# A three-helix minibinder against IraP

A proline in a loop of the anti-adapter protein IraP marks one edge of this binding site. The rest is largely helical, with aliphatic side chains bordered by acids and amides. The binder was a 92-residue miniprotein.

Target sequence: MKNLIAELLVKLAQKEEEAKELTVQVEALEIVVTALLRHMEHDAQQALIQDIEQAIDQVTPCPPVNDHDAMLLQQYLKKLLRHPRS

Starting binder: SRRIRRLRRRVRRLQRSFYEQLERVLLERPRDRERARRMMERIHRRYERILEEFQRQLEEAEEEEREAFEEAIQIVGLLIYKAEIVLNVLNN

Predicted structure:
């Protein structure tokens, strides 16, 4: 059990499990958000989308937030909002 | 390494708890937006205190622990940023 390759494979499996757990959490939230958006009247839904897009522009990420992570979050939010209007 | 593993488990619990609480905020918003805002404010304050705790712990951390605390701080900082986005929305 002192094989470098075996040690790397164990670490890879640990990282994959951690990523899976986070993915499941994100997918659960996407389901809730999608359901909420679908239950809204059209005008209210559009107003909410505009509010979120404005919040992305108005709320400035500050240290310790990594600029790259903040940008990825903003891109994902915009992608999610373009999805389902009906 | 044992302390690092414990820290990483705590961070994972903080992430999970954040999203569970956020889900409840989002479900409450159409029913009572002011209550949803107060719920989100409590989450924001709690995670700000946790960030401060981690920043203080980083100052006292051993060399081999520093990367783990820096990672934890980045993760919690991003959660706080998400909370601030949600709060901005709830304040409109």
């Amino acid at each position: 059990m002192k094989n470098l390759i075996a040690e790397l494979l164990v670490k890879l499996a640990q990282k994959e499990e951690e990523a899976k757990e986070l993915t499941v959490q994100v997918e659960a939230l996407e389901i809730v958000v999608t359901a909420l958006l679908r239950h809204m009247e059209h005008d209210a839904q559009q107003a909410l989308i505009q509010d979120i897009e404005q919040a992305i522009d108005q709320v400035t990420p500050c240290p310790p937030v990594n600029d790259h992570d903040a940008m990825l979050l903003q891109q994902y939010l915009k992608k999610l909002l373009r999805h389902p209007r009906s | 390494s044992r302390r690092i593993r414990r820290l990483r488990r705590r961070v994972r619990r903080l992430q999970r708890s954040f999203y569970e609480q956020l889900e409840r905020v989002l479900l409450e918003r159409p029913r009572d937006r002011e209550r949803a805002r107060r719920m989100m404010e409590r989450i924001h304050r709690r995670y700000e205190r946790i960030l401060e705790e981690f920043q203080r712990q980083l100052e006292e951390a051993e060399e081999e622990e520093r990367e783990a605390f820096e990672e934890a701080i980045q993760i919690v900082g991003l959660l706080i940023y998400k909370a601030e986005i949600v709060l901005n929305v709830l304040n409109n």

All structures and binding outcomes here were computed, and none was measured in an assay. Each variant changed only the binder and was compared with the baseline, the best design up to that point.

## The first helix and its partners

With leucine 26 to glutamine and arginine 29 to valine in place, the binder was predicted to underperform the baseline. Leu26 had grazed the target's Leu29, Val33 and Leu36, and Arg29 the target's Leu48. The variant had no reliable pose, though a polar amide plausibly suited that greasy strip poorly.

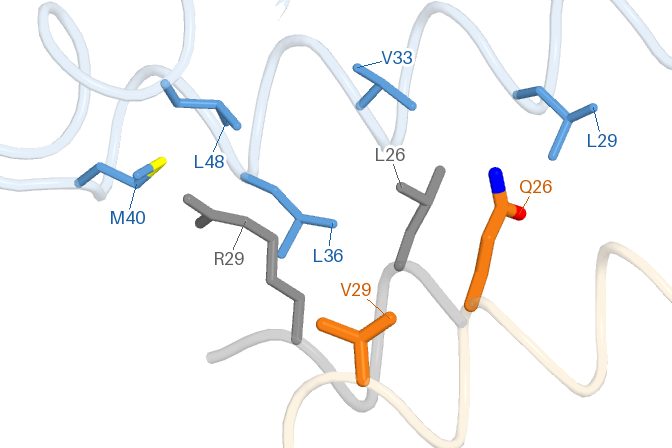
Leucine 26 to glutamine and arginine 29 to valine near target Leu29, Val33, Leu36 and Leu48, with old side chains gray, new ones orange and target residues blue. Only one of the repeated predictions is pictured each time, with dashes for its possible hydrogen bonds; the text goes by what most predictions agree on, which may be fewer bonds.

When arginine 12 to tyrosine and glutamate 20 to aspartate were introduced, predicted binding improved, and both were kept. Arg12 had formed a salt bridge with the target's Glu18. Tyr12 lay against the target's Glu18, Glu21 and Leu22 and hydrogen-bonded to Glu21, a phenol being suited to mixed polar and nonpolar surface. Asp20 only brushed the target's Gln25, while binder Arg16 gained hydrogen bonds to that glutamine.

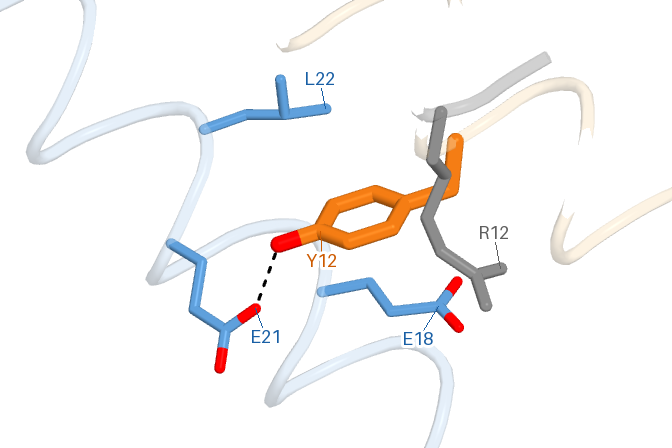
Arginine 12 to tyrosine beside target Glu18, Glu21 and Leu22.

Arginine 16 to methionine and leucine 26 to glycine were assessed together, and the modelled binder fell far below the baseline. No dependable pose emerged. Methionine could not reproduce arginine's salt bridge to the target's Glu21 or its side-chain hydrogen bonding to Gln25, and glycine tends to destabilize helices, so either could have contributed.

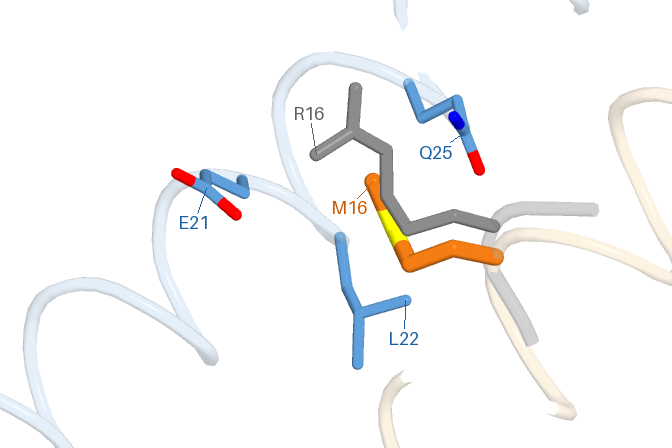
Arginine 16 to methionine beside target Glu21, Leu22 and Gln25.

## The proline loop and the flanking helices

What glutamate 84 to arginine and isoleucine 85 to valine produced was weaker predicted binding. Both third-helix positions still met the target's Val59, and Arg84 also brushed its Cys62. The contacts offered no clear explanation.

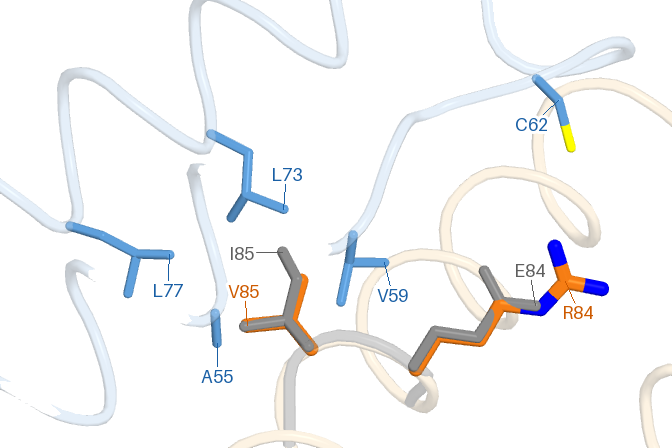
Isoleucine 85 to valine and glutamate 84 to arginine near target Val59 and Cys62.

Computed binding with arginine 29 to tyrosine and glycine 77 to alanine improved, and this pair entered the baseline. Tyr29, like the arginine, merely skimmed the target's Leu48. Alanine's methyl group settled against the target's Pro64 and Val65, which glycine had scarcely reached, although binder Gln74 lost its hydrogen bonds to the loop backbone. A snugger fit and a steadier helix were plausible causes.

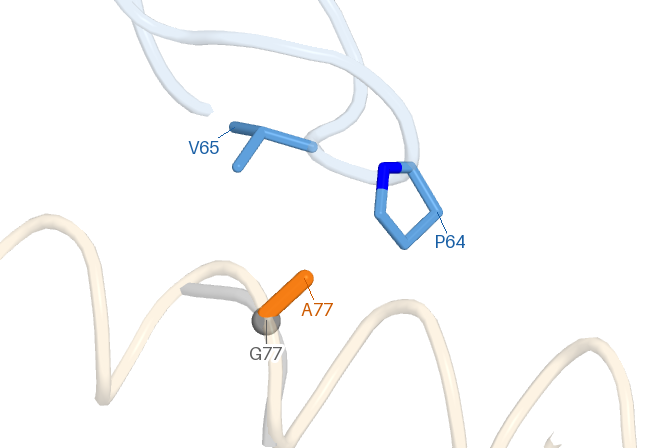
Glycine 77 to alanine beside target Pro64 and Val65.

What tyrosine 12 to asparagine, leucine 27 to valine and valine 89 to asparagine did to predicted binding was weaken it greatly. The complex could not be placed with confidence. The changes removed the ring at 12, shortened the side chain resting on the target's Val32, and put an amide where valine had met the target's Asp51 and Ile52.

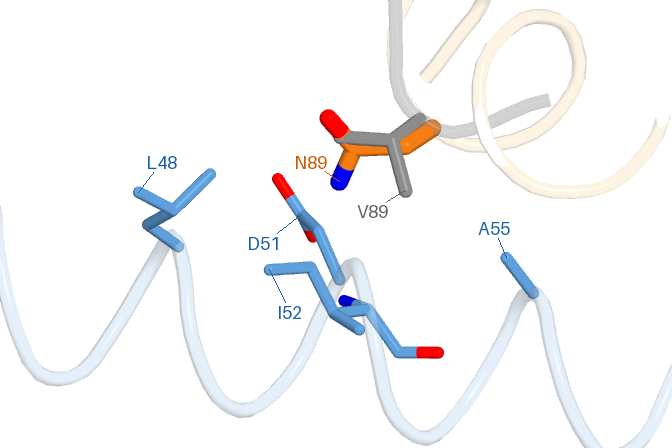
Valine 89 to asparagine near target Leu48, Asp51, Ile52 and Ala55.

With glutamate 23 to tyrosine and alanine 77 to tryptophan, the binder was predicted to fall far short of the baseline. Tyr23 kept glutamate's partners, the target's Leu29 and Val32, and Trp77 spread along the target's loop from Cys62 to Val65. Yet binder Leu27, Pro30 and Leu51 lost contacts, suggesting that the added bulk pushed the surfaces apart.

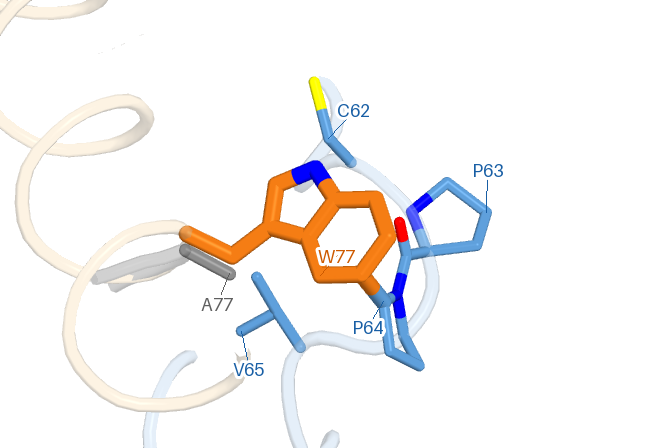
Alanine 77 to tryptophan against target Cys62, Pro63, Pro64 and Val65.

When glutamine 15 to isoleucine, leucine 26 to valine and isoleucine 85 to valine were introduced, modelled binding declined. Position 15 loosened against the target's Leu22, Val26 of the binder made only glancing contact, and binder Tyr81 lost the target's Ala70. Valine at 85 had again accompanied a decline, but was never tested alone.

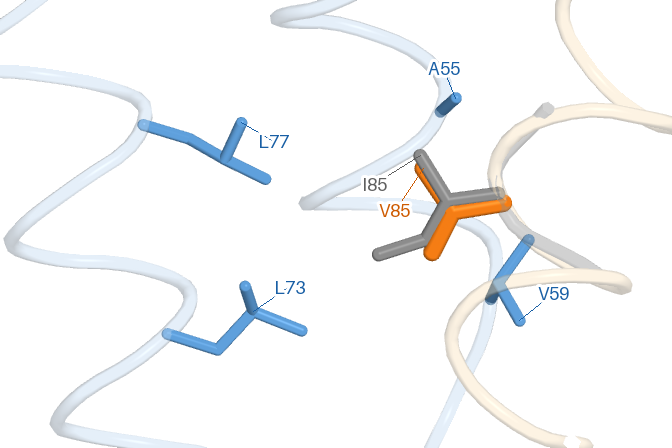
Isoleucine 85 to valine near target Ala55, Val59, Leu73 and Leu77.

Assessed with glutamate 62 to proline and glutamine 74 to arginine, the binder performed about like the baseline in the prediction, and neither change was kept. Binder position 62, in a loop, stayed clear of the target. Where glutamine had made little contact, Arg74 rested on the target's Asn66 and formed a salt bridge with Asp69, perhaps too exposed to water to add much.

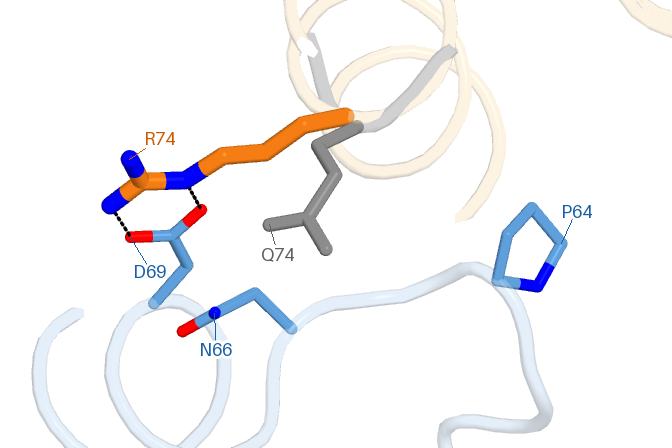
Glutamine 74 to arginine near target Pro64, Asn66 and Asp69.

Pairing glutamine 74 to arginine with asparagine 88 to serine produced essentially unaltered predicted binding, and the baseline stood. The salt bridge returned. The shorter Ser88 retained the target's Ala55 but gave up Val59 and the hydrogen bond to Gln58, losses that were apparently minor or offset.

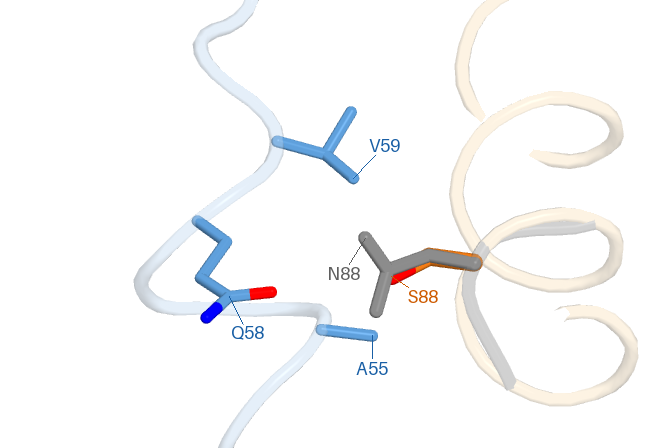
Asparagine 88 to serine near target Ala55, Gln58 and Val59.

## The Val59 pocket and the Gln25 patch

Predicted binding with tyrosine 81 to tryptophan and isoleucine 85 to leucine worsened sharply. Tyr81 had nestled among the target's Val59, Pro61, Ala70 and Leu73 while hydrogen-bonding to its Gln74. Trp81 bonded to the Val59 backbone instead, and Leu85 added contact with the target's Ala55. The pocket may have favored tyrosine's particular shape and hydroxyl.

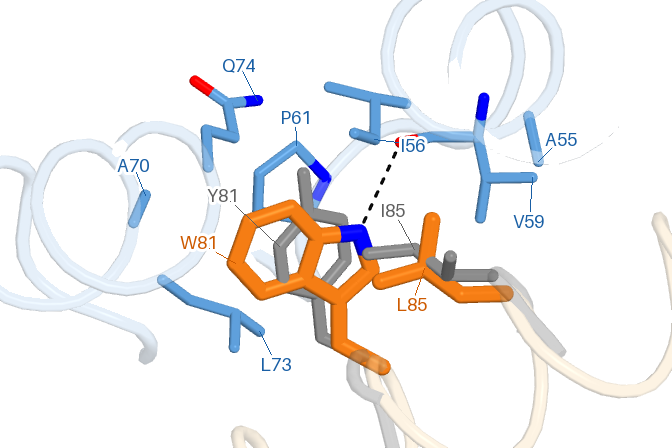
Tyrosine 81 to tryptophan and isoleucine 85 to leucine among target Ala55, Val59, Pro61, Ala70, Leu73 and Gln74.

The computed effect of arginine 16 to phenylalanine and glutamine 55 to phenylalanine was to weaken binding. Phe16 stayed against the target's Gln25 but lacked the Glu21 salt bridge and the Leu22 contact. On the second helix, Phe55 engaged the target's Pro64 while binder Leu51 lost it, so that gain looked more like an exchange.

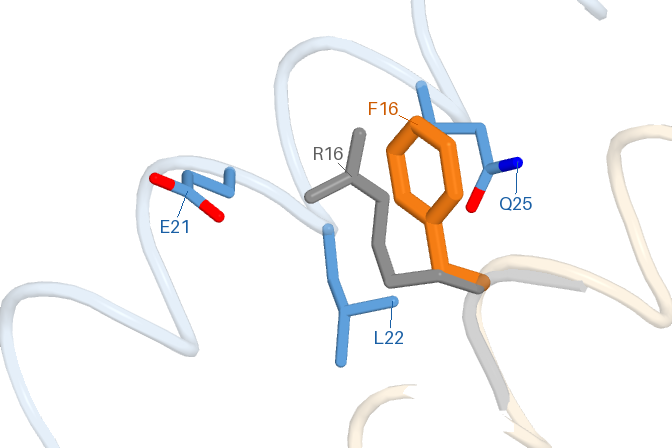
Arginine 16 to phenylalanine beside target Glu21, Leu22 and Gln25.

With tyrosine 81 to aspartate, isoleucine 85 to phenylalanine and valine 89 to alanine in place, the modelled binder greatly underperformed the baseline. Its pose was uncertain. A carboxylate in a largely nonpolar pocket would be costly, but the bulkier 85 and smaller 89 could also have spoiled the fit.

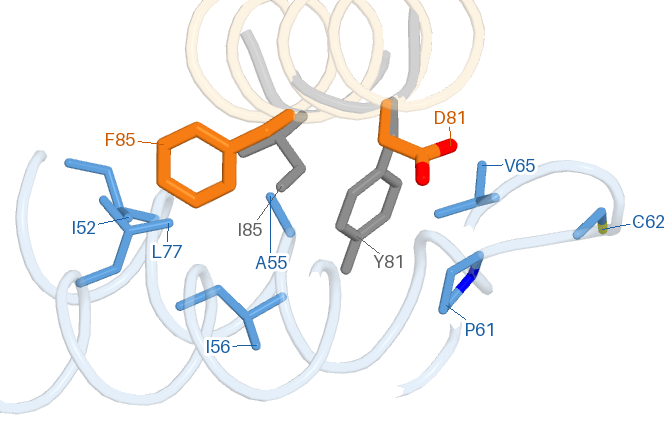
Tyrosine 81 to aspartate and isoleucine 85 to phenylalanine, laid onto the earlier design's pose, near target Ile52, Ala55, Ile56, Pro61, Val65 and Leu77.

When tyrosine 81 to leucine, glutamate 84 to threonine and isoleucine 85 to methionine were introduced, predicted binding declined steeply. Leu81 still occupied the pocket, without the target's Ala70 or the bond to Gln74. Thr84 remained marginal and Met85 reached the target's Leu73, while binder Asn88 lost the target's Gln58 and Val59. Hydrophobicity alone seemed insufficient here.

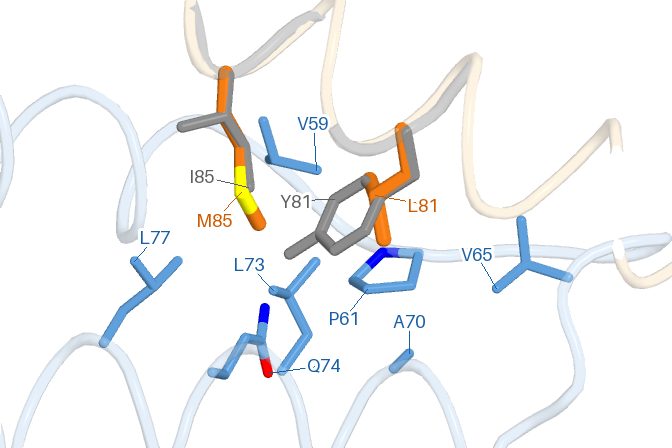
Tyrosine 81 to leucine and isoleucine 85 to methionine among target Val59, Pro61, Val65, Ala70, Leu73 and Gln74.

Assessed with aspartate 20 to leucine and tyrosine 81 to asparagine, the binder was predicted to do far worse than the baseline. No trustworthy pose was found. Asp20 had been peripheral, making the loss of the pocket-filling ring the likelier cause.

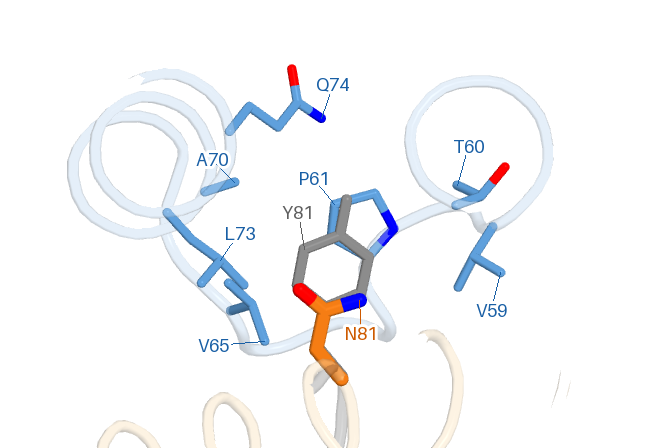
Tyrosine 81 to asparagine near target Val59, Pro61, Ala70, Leu73 and Gln74.

## The aliphatic strip and the rim

Leucine 26 to alanine, leucine 27 to isoleucine and glutamate 84 to isoleucine produced weaker computed binding. Ile27 held the target's Val32 and Ile84 closed on its Val59. Ala26, however, grazed only the target's Leu36, and binder Tyr19 lost the target's Leu29, so the strip was probably less well covered.

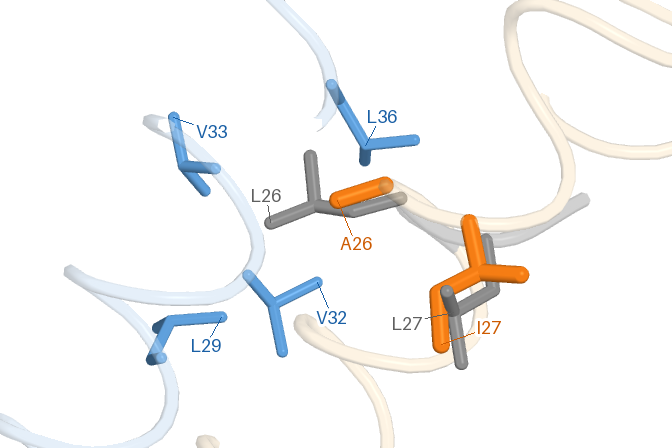
Leucine 27 to isoleucine and leucine 26 to alanine along target Leu29, Val32, Val33 and Leu36.

Modelled binding with leucine 26 to isoleucine, glutamine 74 to arginine and lysine 82 to methionine improved, and all were carried forward. Ile26 sat firmly on the target's Leu29 and Val33, and binder Tyr19 shifted from the target's Leu29 to its Val26. Met82 retained the target's Leu73 without lysine's charge. Arg74 again bridged to the target's Asp69, but its earlier variants had been neutral, which pointed tentatively to the nonpolar changes.

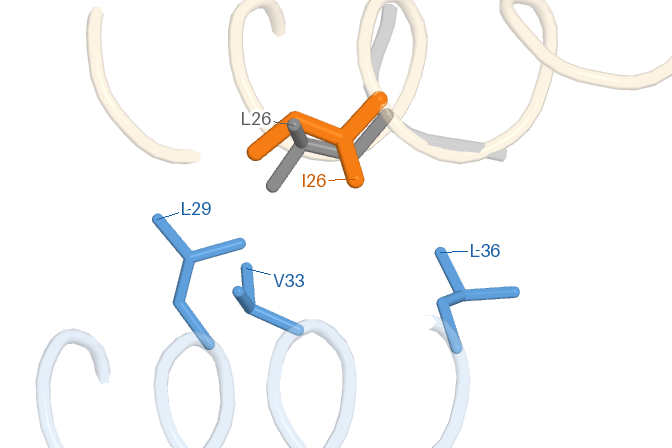
Leucine 26 to isoleucine against target Leu29, Val33 and Leu36.

What arginine 8 to glutamate, isoleucine 43 to valine and glutamate 84 to aspartate did to predicted binding was leave it much as it was, and none was retained. Glu8 gained a salt bridge with the target's Lys15, Val43 stayed outside the interface, and position 84 remained marginal. Once more, a peripheral charge pair brought no evident benefit.

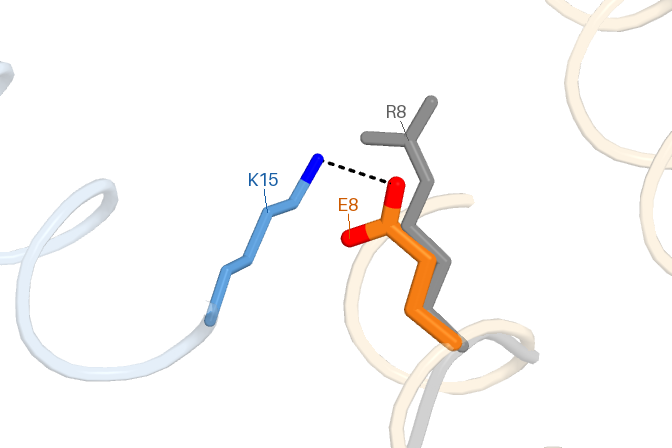
Arginine 8 to glutamate beside target Lys15.

## The whole interface

The best design carried Tyr12, Asp20, Ile26, Tyr29, Arg74, Ala77 and Met82. It was predicted to bind far better than the starting design, with a confidently modelled interface.

Final binder: SRRIRRLRRRVYRLQRSFYDQLERVILEYPRDRERARRMMERIHRRYERILEEFQRQLEEAEEEEREAFEEAIRIVALLIYMAEIVLNVLNN

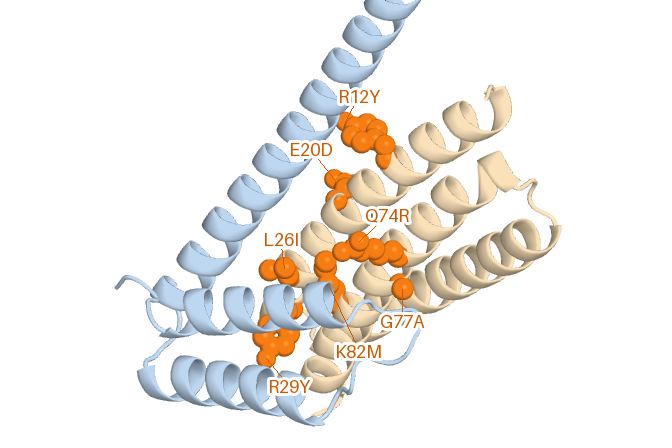
The final complex, with the target pale blue, the binder pale orange and side chains that differ from the start as orange spheres.

Because changes always came in groups, single-position preferences remain inferences. On the binder's first helix, the predictions favored tyrosine at 12 and arginine at 16 for the target's Glu18, Glu21, Leu22 and Gln25, with isoleucine at 26 and leucine at 27 for its aliphatic strip. On the third, they favored a small alanine at 77 against the target's Pro64, tyrosine at 81 in the pocket, and methionine, isoleucine and valine at 82, 85 and 89.

They disfavored replacing binder Tyr81 or Arg16, putting small or polar residues at 26, and crowding the proline loop. Extra salt bridges at the rim appeared to matter less than closely fitted side chains.